# Reading a nanobody interface on the ifkC RWD domain

The surface this nanobody covers is a mostly helical patch on the RWD domain of ifkC, a probable serine/threonine-protein kinase from Dictyostelium discoideum. Stretches from near both ends of the domain meet there, mixing hydrophobic side chains with acidic and polar ones.

Target sequence: MELEALQAIFNDEFITMDPIIINRNMDTIIEGIKPIRESARFRITIKPYVGDDEKCFVSIYLVVGFPEKYPVVLPSIQVLVNKGLPQKKAIELEEKLIRESQGKIGNIMIFDLCEIAKDFLNEN

Starting nanobody: QGQLVESGGGLVQPGGSLRLSCADAGDTDNTLLMAWYRQAPGKERELVARILKYGGIAYADFVKGRFTISRDNAKSTLYLQMNSLKPEDTAMYYCARLDFYPGPLKFERYWGQGTRVTVSA

In silico complex, binder last:
């Protein structure tokens, strides 16, 4: 439901990526590290709220990975600069989104995180 | 039950035009987008076009400029103008609405009953 909704909302700005799956050998078991298994991974292009889509000079990529137990377990969240945003601001946005996600455990959250990112881009 | 009511389907020759309409008595502040989907016999339902609440439009690649989605907010009516119709466009066409409720953090999707479009010589 959440992924289908995000695809309809973002259309070609929603890009499916291969989930990260790390099946480690006995070294992983010995160290007590469990295999990483994502159920989904995707990228969304985020732009500020502008009245004219052709005049957007700032955008980022929000890269999201769902662990198997999402939304009970937090998603992987990464912010990459597409254009116009200084790297310092991208790091600040990423940290903000990670903090916001902690308050949303147990709920689907990606649409809200996208809206927070858009607000951030409008302010910066 | 369904508050989405489609109309305007029919039989048309290749190259012809049709305009589909969808009346939506249930449109609310929580609606994010409205969309047209289609389902040909033996195929899965696929997105044709969608319009976001405040304007953003997207089309499926197969549309190639032949269809135009629009919305009359005063009438709560969604339209799909279909031009240069091909036999491959033969399908049942469905109106859809996607709502998001921020309190429960929940999406809801609503479907109309569909209107048939047949493109045949």
């Amino acid at each position: 439901m959440e992924l289908e909704a995000l695809q309809a909302i973002f259309n070609d700005e929603f890009i499916t990526m291969d989930p990260i799956i790390i099946n480690r050998n006995m070294d992983t078991i010995i160290e007590g590290i469990k295999p990483i298994r994502e159920s989904a991974r995707f990228r969304i292009t985020i732009k500020p709220y502008v009245g004219d889509d052709e005049k957007c000079f700032v955008s980022i990529y929000l890269v999201v990975g769902f662990p198997e137990k999402y939304p009970v377990v937090l998603p992987s969240i990464q912010v990459l600069v597409n254009k116009g945003l200084p790297q310092k601001k991208a790091i600040e946005l990423e940290e903000k989104l990670i903090r916001e996600s902690q308050g949303k455990i147990g709920n689907i959250m990606i649409f809200d995180l996208c809206e927070i990112a858009k607000d951030f881009l409008n302010e910066n | 039950q369904g508050q989405l009511v489609e109309s305007g389907g029919g039989l048309v020759q290749p190259g012809g035009s049709l305009r589909l309409s969808c009346a939506d008595a249930g449109d609310t502040d929580n609606t994010l987008l409205m969309a047209w989907y289609r389902q040909a016999p033996g195929k899965e339902r696929e997105l044709v076009a969608r319009i976001l609440k405040y304007g953003g439009i997207a089309y499926a690649d197969f549309v190639k400029g032949r269809f135009t989605i629009s919305r009359d907010n005063a009438k709560s009516t969604l339209y799909l103008q279909m031009n240069s119709l091909k036999p491959e466009d033969t399908a049942m066409y469905y109106c859809a609405r996607l709502d998001f409720y921020p309190g429960p953090l929940k999406f809801e999707r609503y479907w109309g009953q569909g209107t048939r479009v047949t493109v045949s010589a």

Numbering runs sequentially along each chain and follows no antibody scheme. All structures and binding effects here are computed rather than measured.

At the start, binder Leu32 and Leu33 in CDR1 and Leu98, Phe100 and Phe107 in CDR3 together cover target Ala5, Ala8, Ile9, Ile108 and Phe111. Binder Arg50 hydrogen-bonds to the target backbone, and binder Arg109 forms a salt bridge with target Glu4. Each variant is made from the best design so far and compared with it.

## L33A

If we make L33A, do we lose affinity?

Result: Yes, predicted affinity falls sharply. In CDR1, binder Leu33 rests against target Ala8 and Ile9. With alanine there, the nanobody cannot be placed reliably on the target. A lone methyl group is probably too short to fill the space that leucine occupies, and leucine stays.

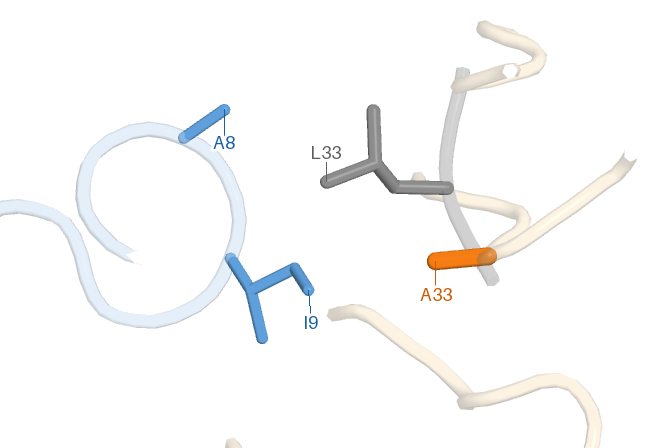
L33A beside target Ala8 and Ile9, with the old side chain gray, the new one orange and target residues blue. Here and below, any dashes link polar atoms that lie close in one sampled model; the text follows the consensus of the predictions, so the two can differ.

## A58T and F100I

Predict the direction in which A58T with F100I shifts affinity for the target.

Result: Downward; modelled affinity drops a long way. Binder Ala58 in CDR2 touches target Asn11, and binder Phe100 lies against target Phe111. The variant has no dependable binding geometry and is set aside. Both new side chains branch close to the backbone and may fit awkwardly, but neither can be blamed alone.

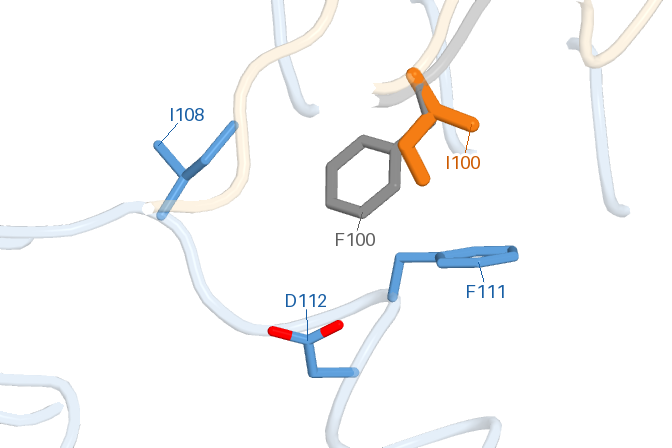
F100I with target Ile108, Phe111 and Asp112.

## F100L

In your opinion, does F100L push the binder's affinity up or down?

Result: Neither direction, the prediction suggests. Leucine keeps the contact with target Phe111, while binder Pro104 picks up target Asn107 and binder Leu105 picks up target Ile108 and Met109. A nonaromatic hydrophobe can apparently serve here, although the added contacts bring no clear benefit. Binder Phe100 stays.

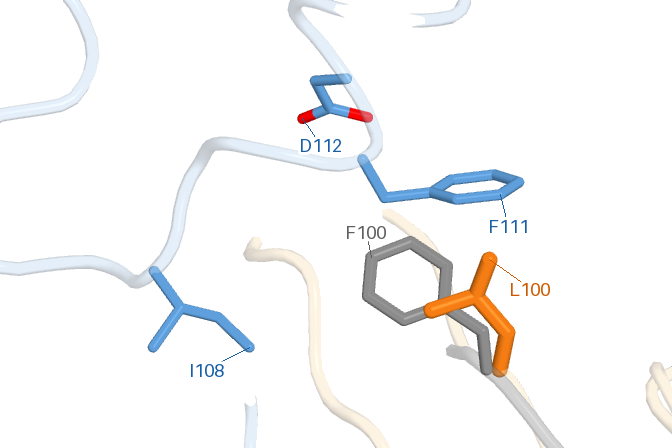
F100L near target Ile108, Phe111 and Asp112.

## F100Y

What does F100Y do to complex formation with the target?

Result: Complex formation is predicted to be favored. Tyrosine lies against target Phe111 just as phenylalanine does, so the contacts alone do not explain the gain. Its hydroxyl may suit the polar surroundings near target Asp112. F100Y is carried forward.

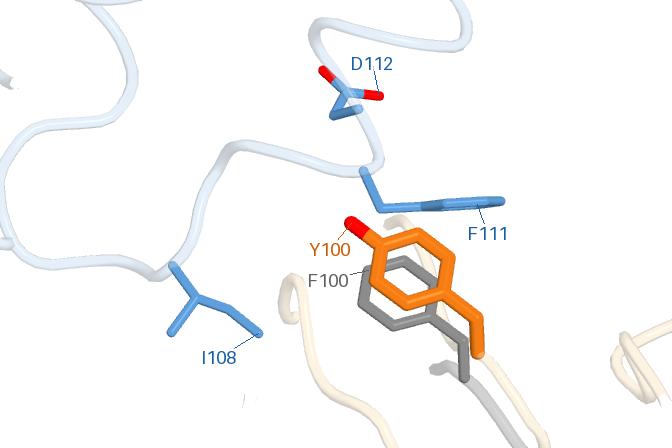
F100Y alongside target Ile108, Phe111 and Asp112.

## F107A

Frankly, is F107A bad news for binding?

Result: Yes, predicted binding suffers badly. Binder Phe107 spans both parts of the site, touching target Glu2, Ala5 and Ile9 on one side and Ile108 and Phe111 on the other. The alanine variant yields no trustworthy complex, plausibly because removing the ring leaves a hole in the middle of the interface. Phenylalanine is retained.

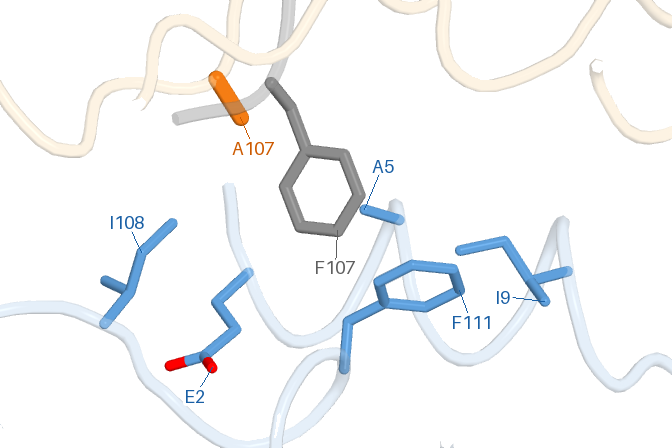
F107A among target Glu2, Ala5, Ile9, Ile108 and Phe111.

## G56N and L105P

Would G56N with L105P help or hurt the interaction with the target?

Result: They are predicted to help. In CDR3, binder Leu105 touches target Lys104 and Asn107, whereas proline touches target Asn107 and Ile108. Binder position 56 in CDR2 makes no lasting contact before or after, and binder Arg109 loses its packing against target Glu4. Proline may hold the loop in a useful shape, though its effect is not isolated. Both swaps are carried forward.

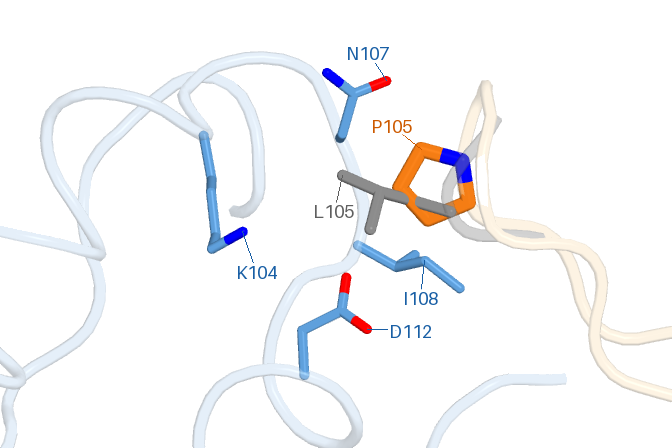
L105P with target Lys104, Asn107, Ile108 and Asp112.

## G103A

If we make G103A, do we lose affinity?

Result: No, affinity is expected to hold about level. Neither glycine nor alanine at this CDR3 position engages the target consistently, so the loop seems to have room for a methyl group. Elsewhere, binder Asp61 comes near the similarly charged target Asp12, with no evident net cost. The swap is not kept.

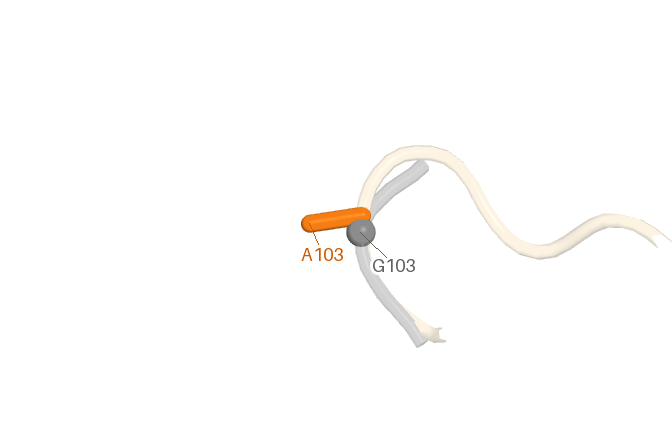
G103A, with no target residue near enough to draw.

## R109F

Predict the direction in which R109F shifts affinity for the target.

Result: Upward; computed affinity rises. Despite its salt bridge at the start, binder Arg109 in CDR3 only grazes target Glu4, Ala5 and Ala8 in the best design so far. Phenylalanine settles against target Met1, Glu4 and Ala5. A ring covering nonpolar atoms likely offers more than a charge that is hardly engaged. R109F is carried forward.

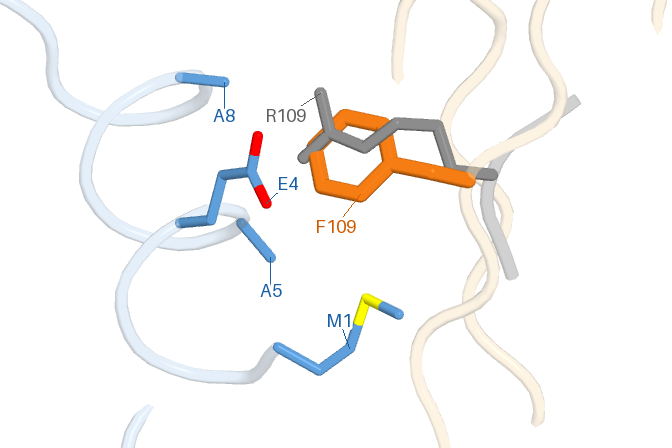
R109F beside target Met1, Glu4, Ala5 and Ala8.

## P102K and G103R

What is your view: do P102K and G103R together push affinity up or down?

Result: Neither direction, as modelled. Binder Pro102 in CDR3 has no regular partner on the target, while lysine forms a salt bridge with target Asp112. Binder position 103 remains unengaged. Binder Tyr100 gains packing against target Asp112, but binder Pro105 loses target Ile108. These changes may cancel, or water may weaken the new bridge. Neither swap is kept.

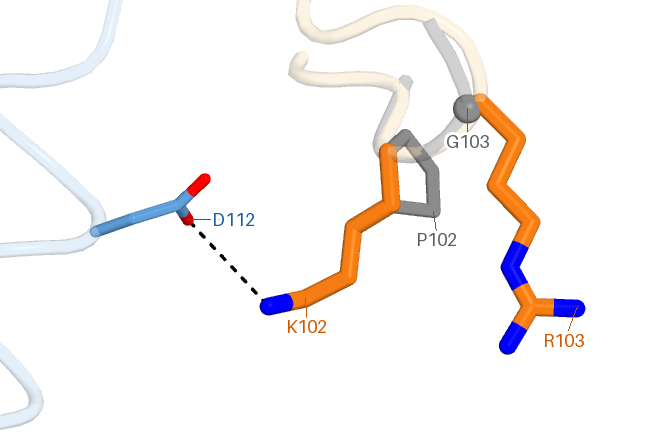
P102K and G103R with target Asp112.

## R50F and K106L

Predict the outcome of R50F with K106L for complex formation.

Result: Complex formation is predicted to be strongly disfavored. Binder Arg50 in CDR2 hydrogen-bonds to the backbone of target Ala8 and Ile9, while binder Lys106 in CDR3 only brushes target Ile108. After the swaps, the nanobody's placement is uncertain. Phenylalanine's side chain cannot donate those hydrogen bonds, making R50F the likelier cause, though it is not tested alone. Both swaps are dropped.

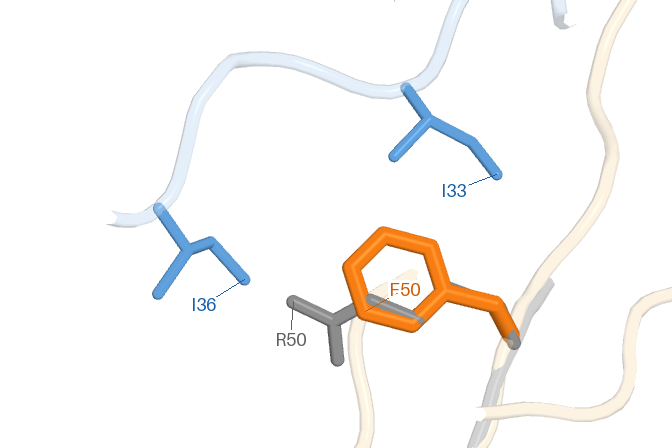
R50F near target Ile33 and Ile36, with the old binder laid onto the new pose.

## Y100E

Plainly put, is Y100E bad news for binding?

Result: Yes, computed binding suffers greatly. In the best design so far, binder Tyr100 leans on target Phe111 and hydrogen-bonds to target Asp112. Glutamate still reaches that phenylalanine but puts a negative charge beside the aspartate. Binder Leu32 also loses target Ile9, and binder Pro105 loses target Ile108, suggesting that repulsion unsettles the surrounding packing. Tyrosine stays.

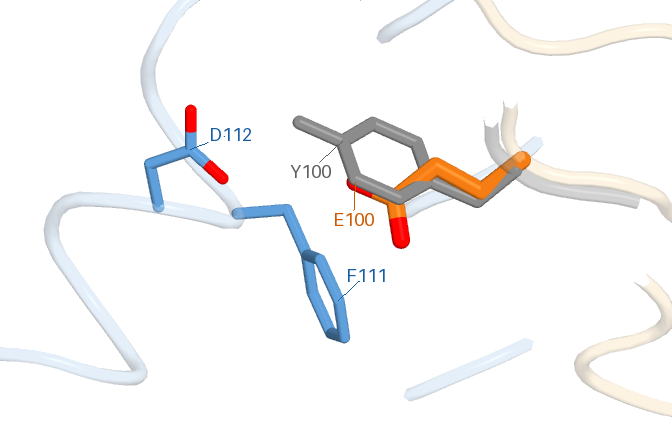
Y100E next to target Phe111 and Asp112.

## A58N and F107Y

Would A58N with F107Y help or hurt the interaction?

Result: They are predicted to hurt it severely. Binder Asn58 keeps alanine's contact with target Asn11 and adds hydrogen bonds to target Asn11 and Asp12. Binder Tyr107 gains target Met1 but loses target Ile9 and Phe111. Elsewhere, binder Leu47 meets target Asn11, binder Ile57 makes a backbone hydrogen bond to target Asp52, and binder Asp61 approaches the negative charge of target Asp12.

One reading is that the hydroxyl displaces the ring from its hydrophobic seat, and the new hydrogen bonds cannot compensate. The two swaps are not separated, and neither is kept.

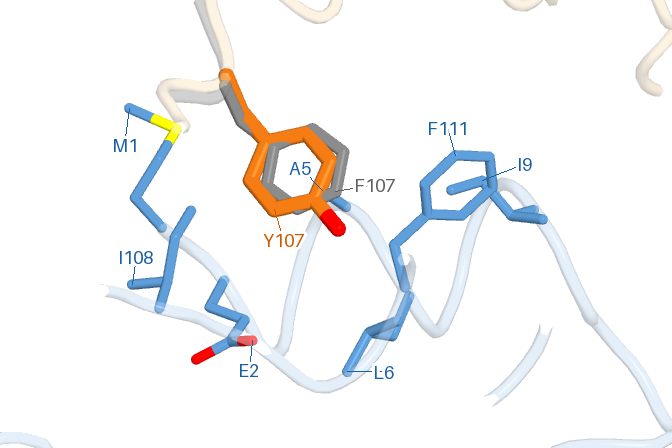
F107Y among target Met1, Glu2, Ala5, Leu6, Ile9, Ile108 and Phe111.

## Y54D and P102R

If we make Y54D and P102R, do we lose affinity?

Result: No, we gain a little predicted affinity. Binder Arg102 forms a salt bridge with target Asp112, which proline cannot do. Binder position 54 in CDR2 has no persistent contact as either residue. The bridge may contribute, but the earlier lysine variant forms one too without an overall gain, so the credit remains uncertain. Both swaps are carried forward.

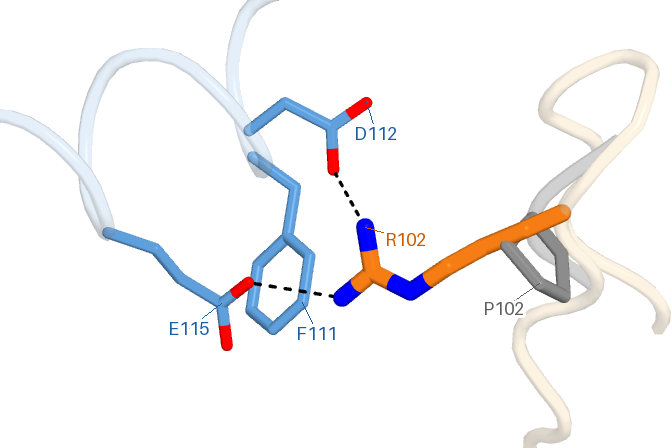
P102R with target Phe111, Asp112 and Glu115.

## P105V

Predict the direction in which P105V shifts affinity.

Result: Neither direction; expected affinity is about unchanged. Valine touches target Asn107 and Ile108 as proline does, suggesting that either compact side chain fits. Binder Arg50 gains packing against target Ala8, and binder Asp54 touches and hydrogen-bonds to target Tyr49. In exchange, binder Leu32 loses target Ile9 and binder Phe109 loses target Met1. Proline stays.

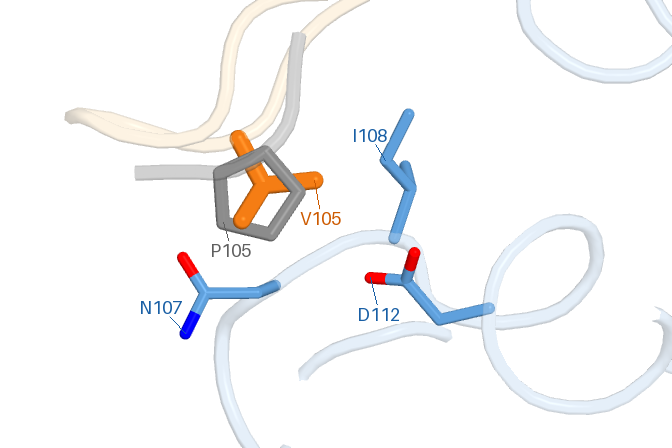
P105V beside target Asn107, Ile108 and Asp112.

## Y100V and F107M

Would you say Y100V with F107M pushes affinity up or down?

Result: Down, and far down in the prediction. Binder Tyr100 contacts target Phe111 and Asp112, hydrogen-bonding to the latter, while binder Phe107 bridges the hydrophobic center. With both rings replaced, no convincing bound arrangement emerges. Short valine and flexible methionine probably cannot reproduce those broad surfaces, though their shares of the loss are unknown. Both rings stay.

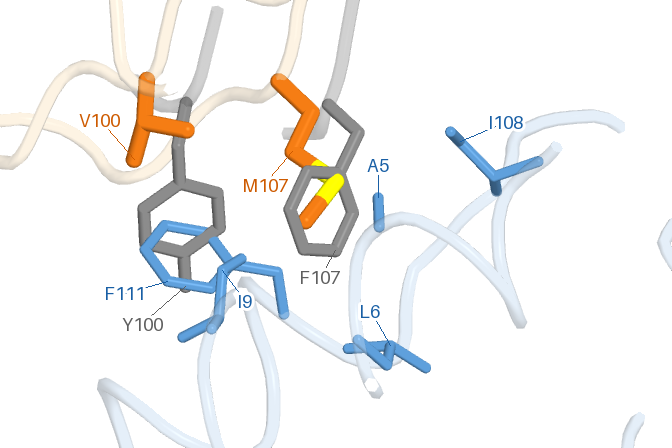
F107M and Y100V near target Ala5, Leu6, Ile9, Ile108 and Phe111, with the old binder laid onto the new pose.

## N56Y

What does N56Y do to complex formation?

Result: It is predicted to leave complex formation essentially unaffected. Binder Asn56 has no stable contact, whereas tyrosine reaches target Val50 and hydrogen-bonds to the backbone of target Val50 and Gly51. These bonds lie outside the main patch and may merely replace bonds to water. The swap is not kept.

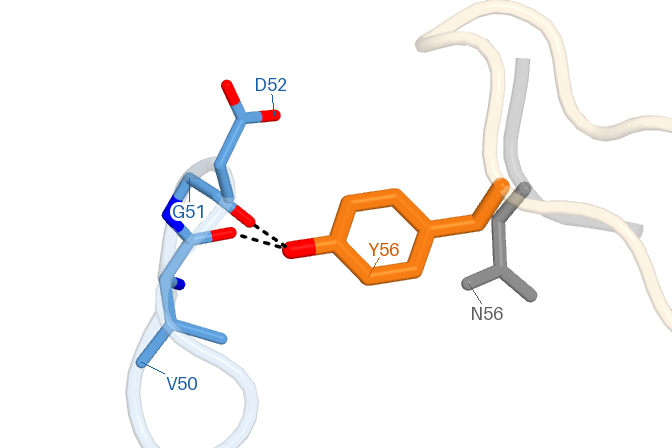
N56Y beside target Val50, Gly51 and Asp52.

## The design with Y54D, G56N, F100Y, P102R, L105P and R109F

The best design overall is the variant that adds Y54D and P102R to the earlier retained swaps. It ranks far above the start in predicted binding. Its interface is modelled with confidence and includes a salt bridge from binder framework residue Arg45 to target Glu4.

Final nanobody: QGQLVESGGGLVQPGGSLRLSCADAGDTDNTLLMAWYRQAPGKERELVARILKDGNIAYADFVKGRFTISRDNAKSTLYLQMNSLKPEDTAMYYCARLDYYRGPPKFEFYWGQGTRVTVSA

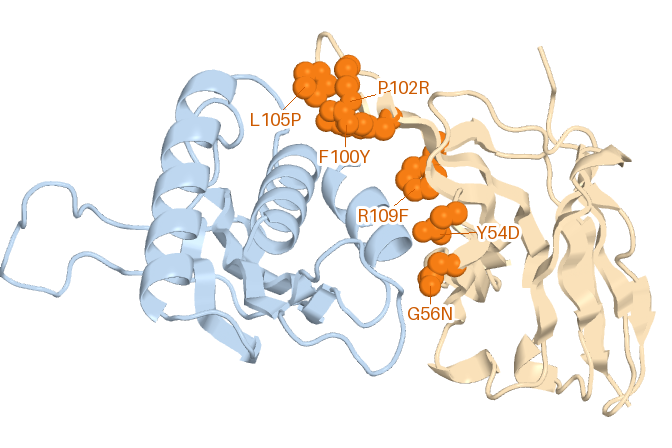
The whole final complex, with the target pale blue, the binder pale orange and side chains that differ from the start as orange spheres.

## What this target wants from a binder

The predictions favor hydrophobic cover over target Ala5, Ala8, Ile9, Ile108 and Phe111. Binder Phe107 and Leu33 each need more bulk than alanine offers, and binder Leu32 and Leu98 pack alongside them. At binder position 100, tyrosine does best of the residues tried, while leucine roughly matches phenylalanine. Binder Arg50 supplies hydrogen bonds to the target backbone that appear worth preserving.

Around that center, the predictions favor phenylalanine at binder position 109 and accept proline or valine at 105. Arginine at binder position 102, facing target Asp112, may add a little. The predictions argue against shrinking the central side chains, placing a negative charge at binder position 100, or giving up central hydrophobic contacts for hydrogen bonds at the rim.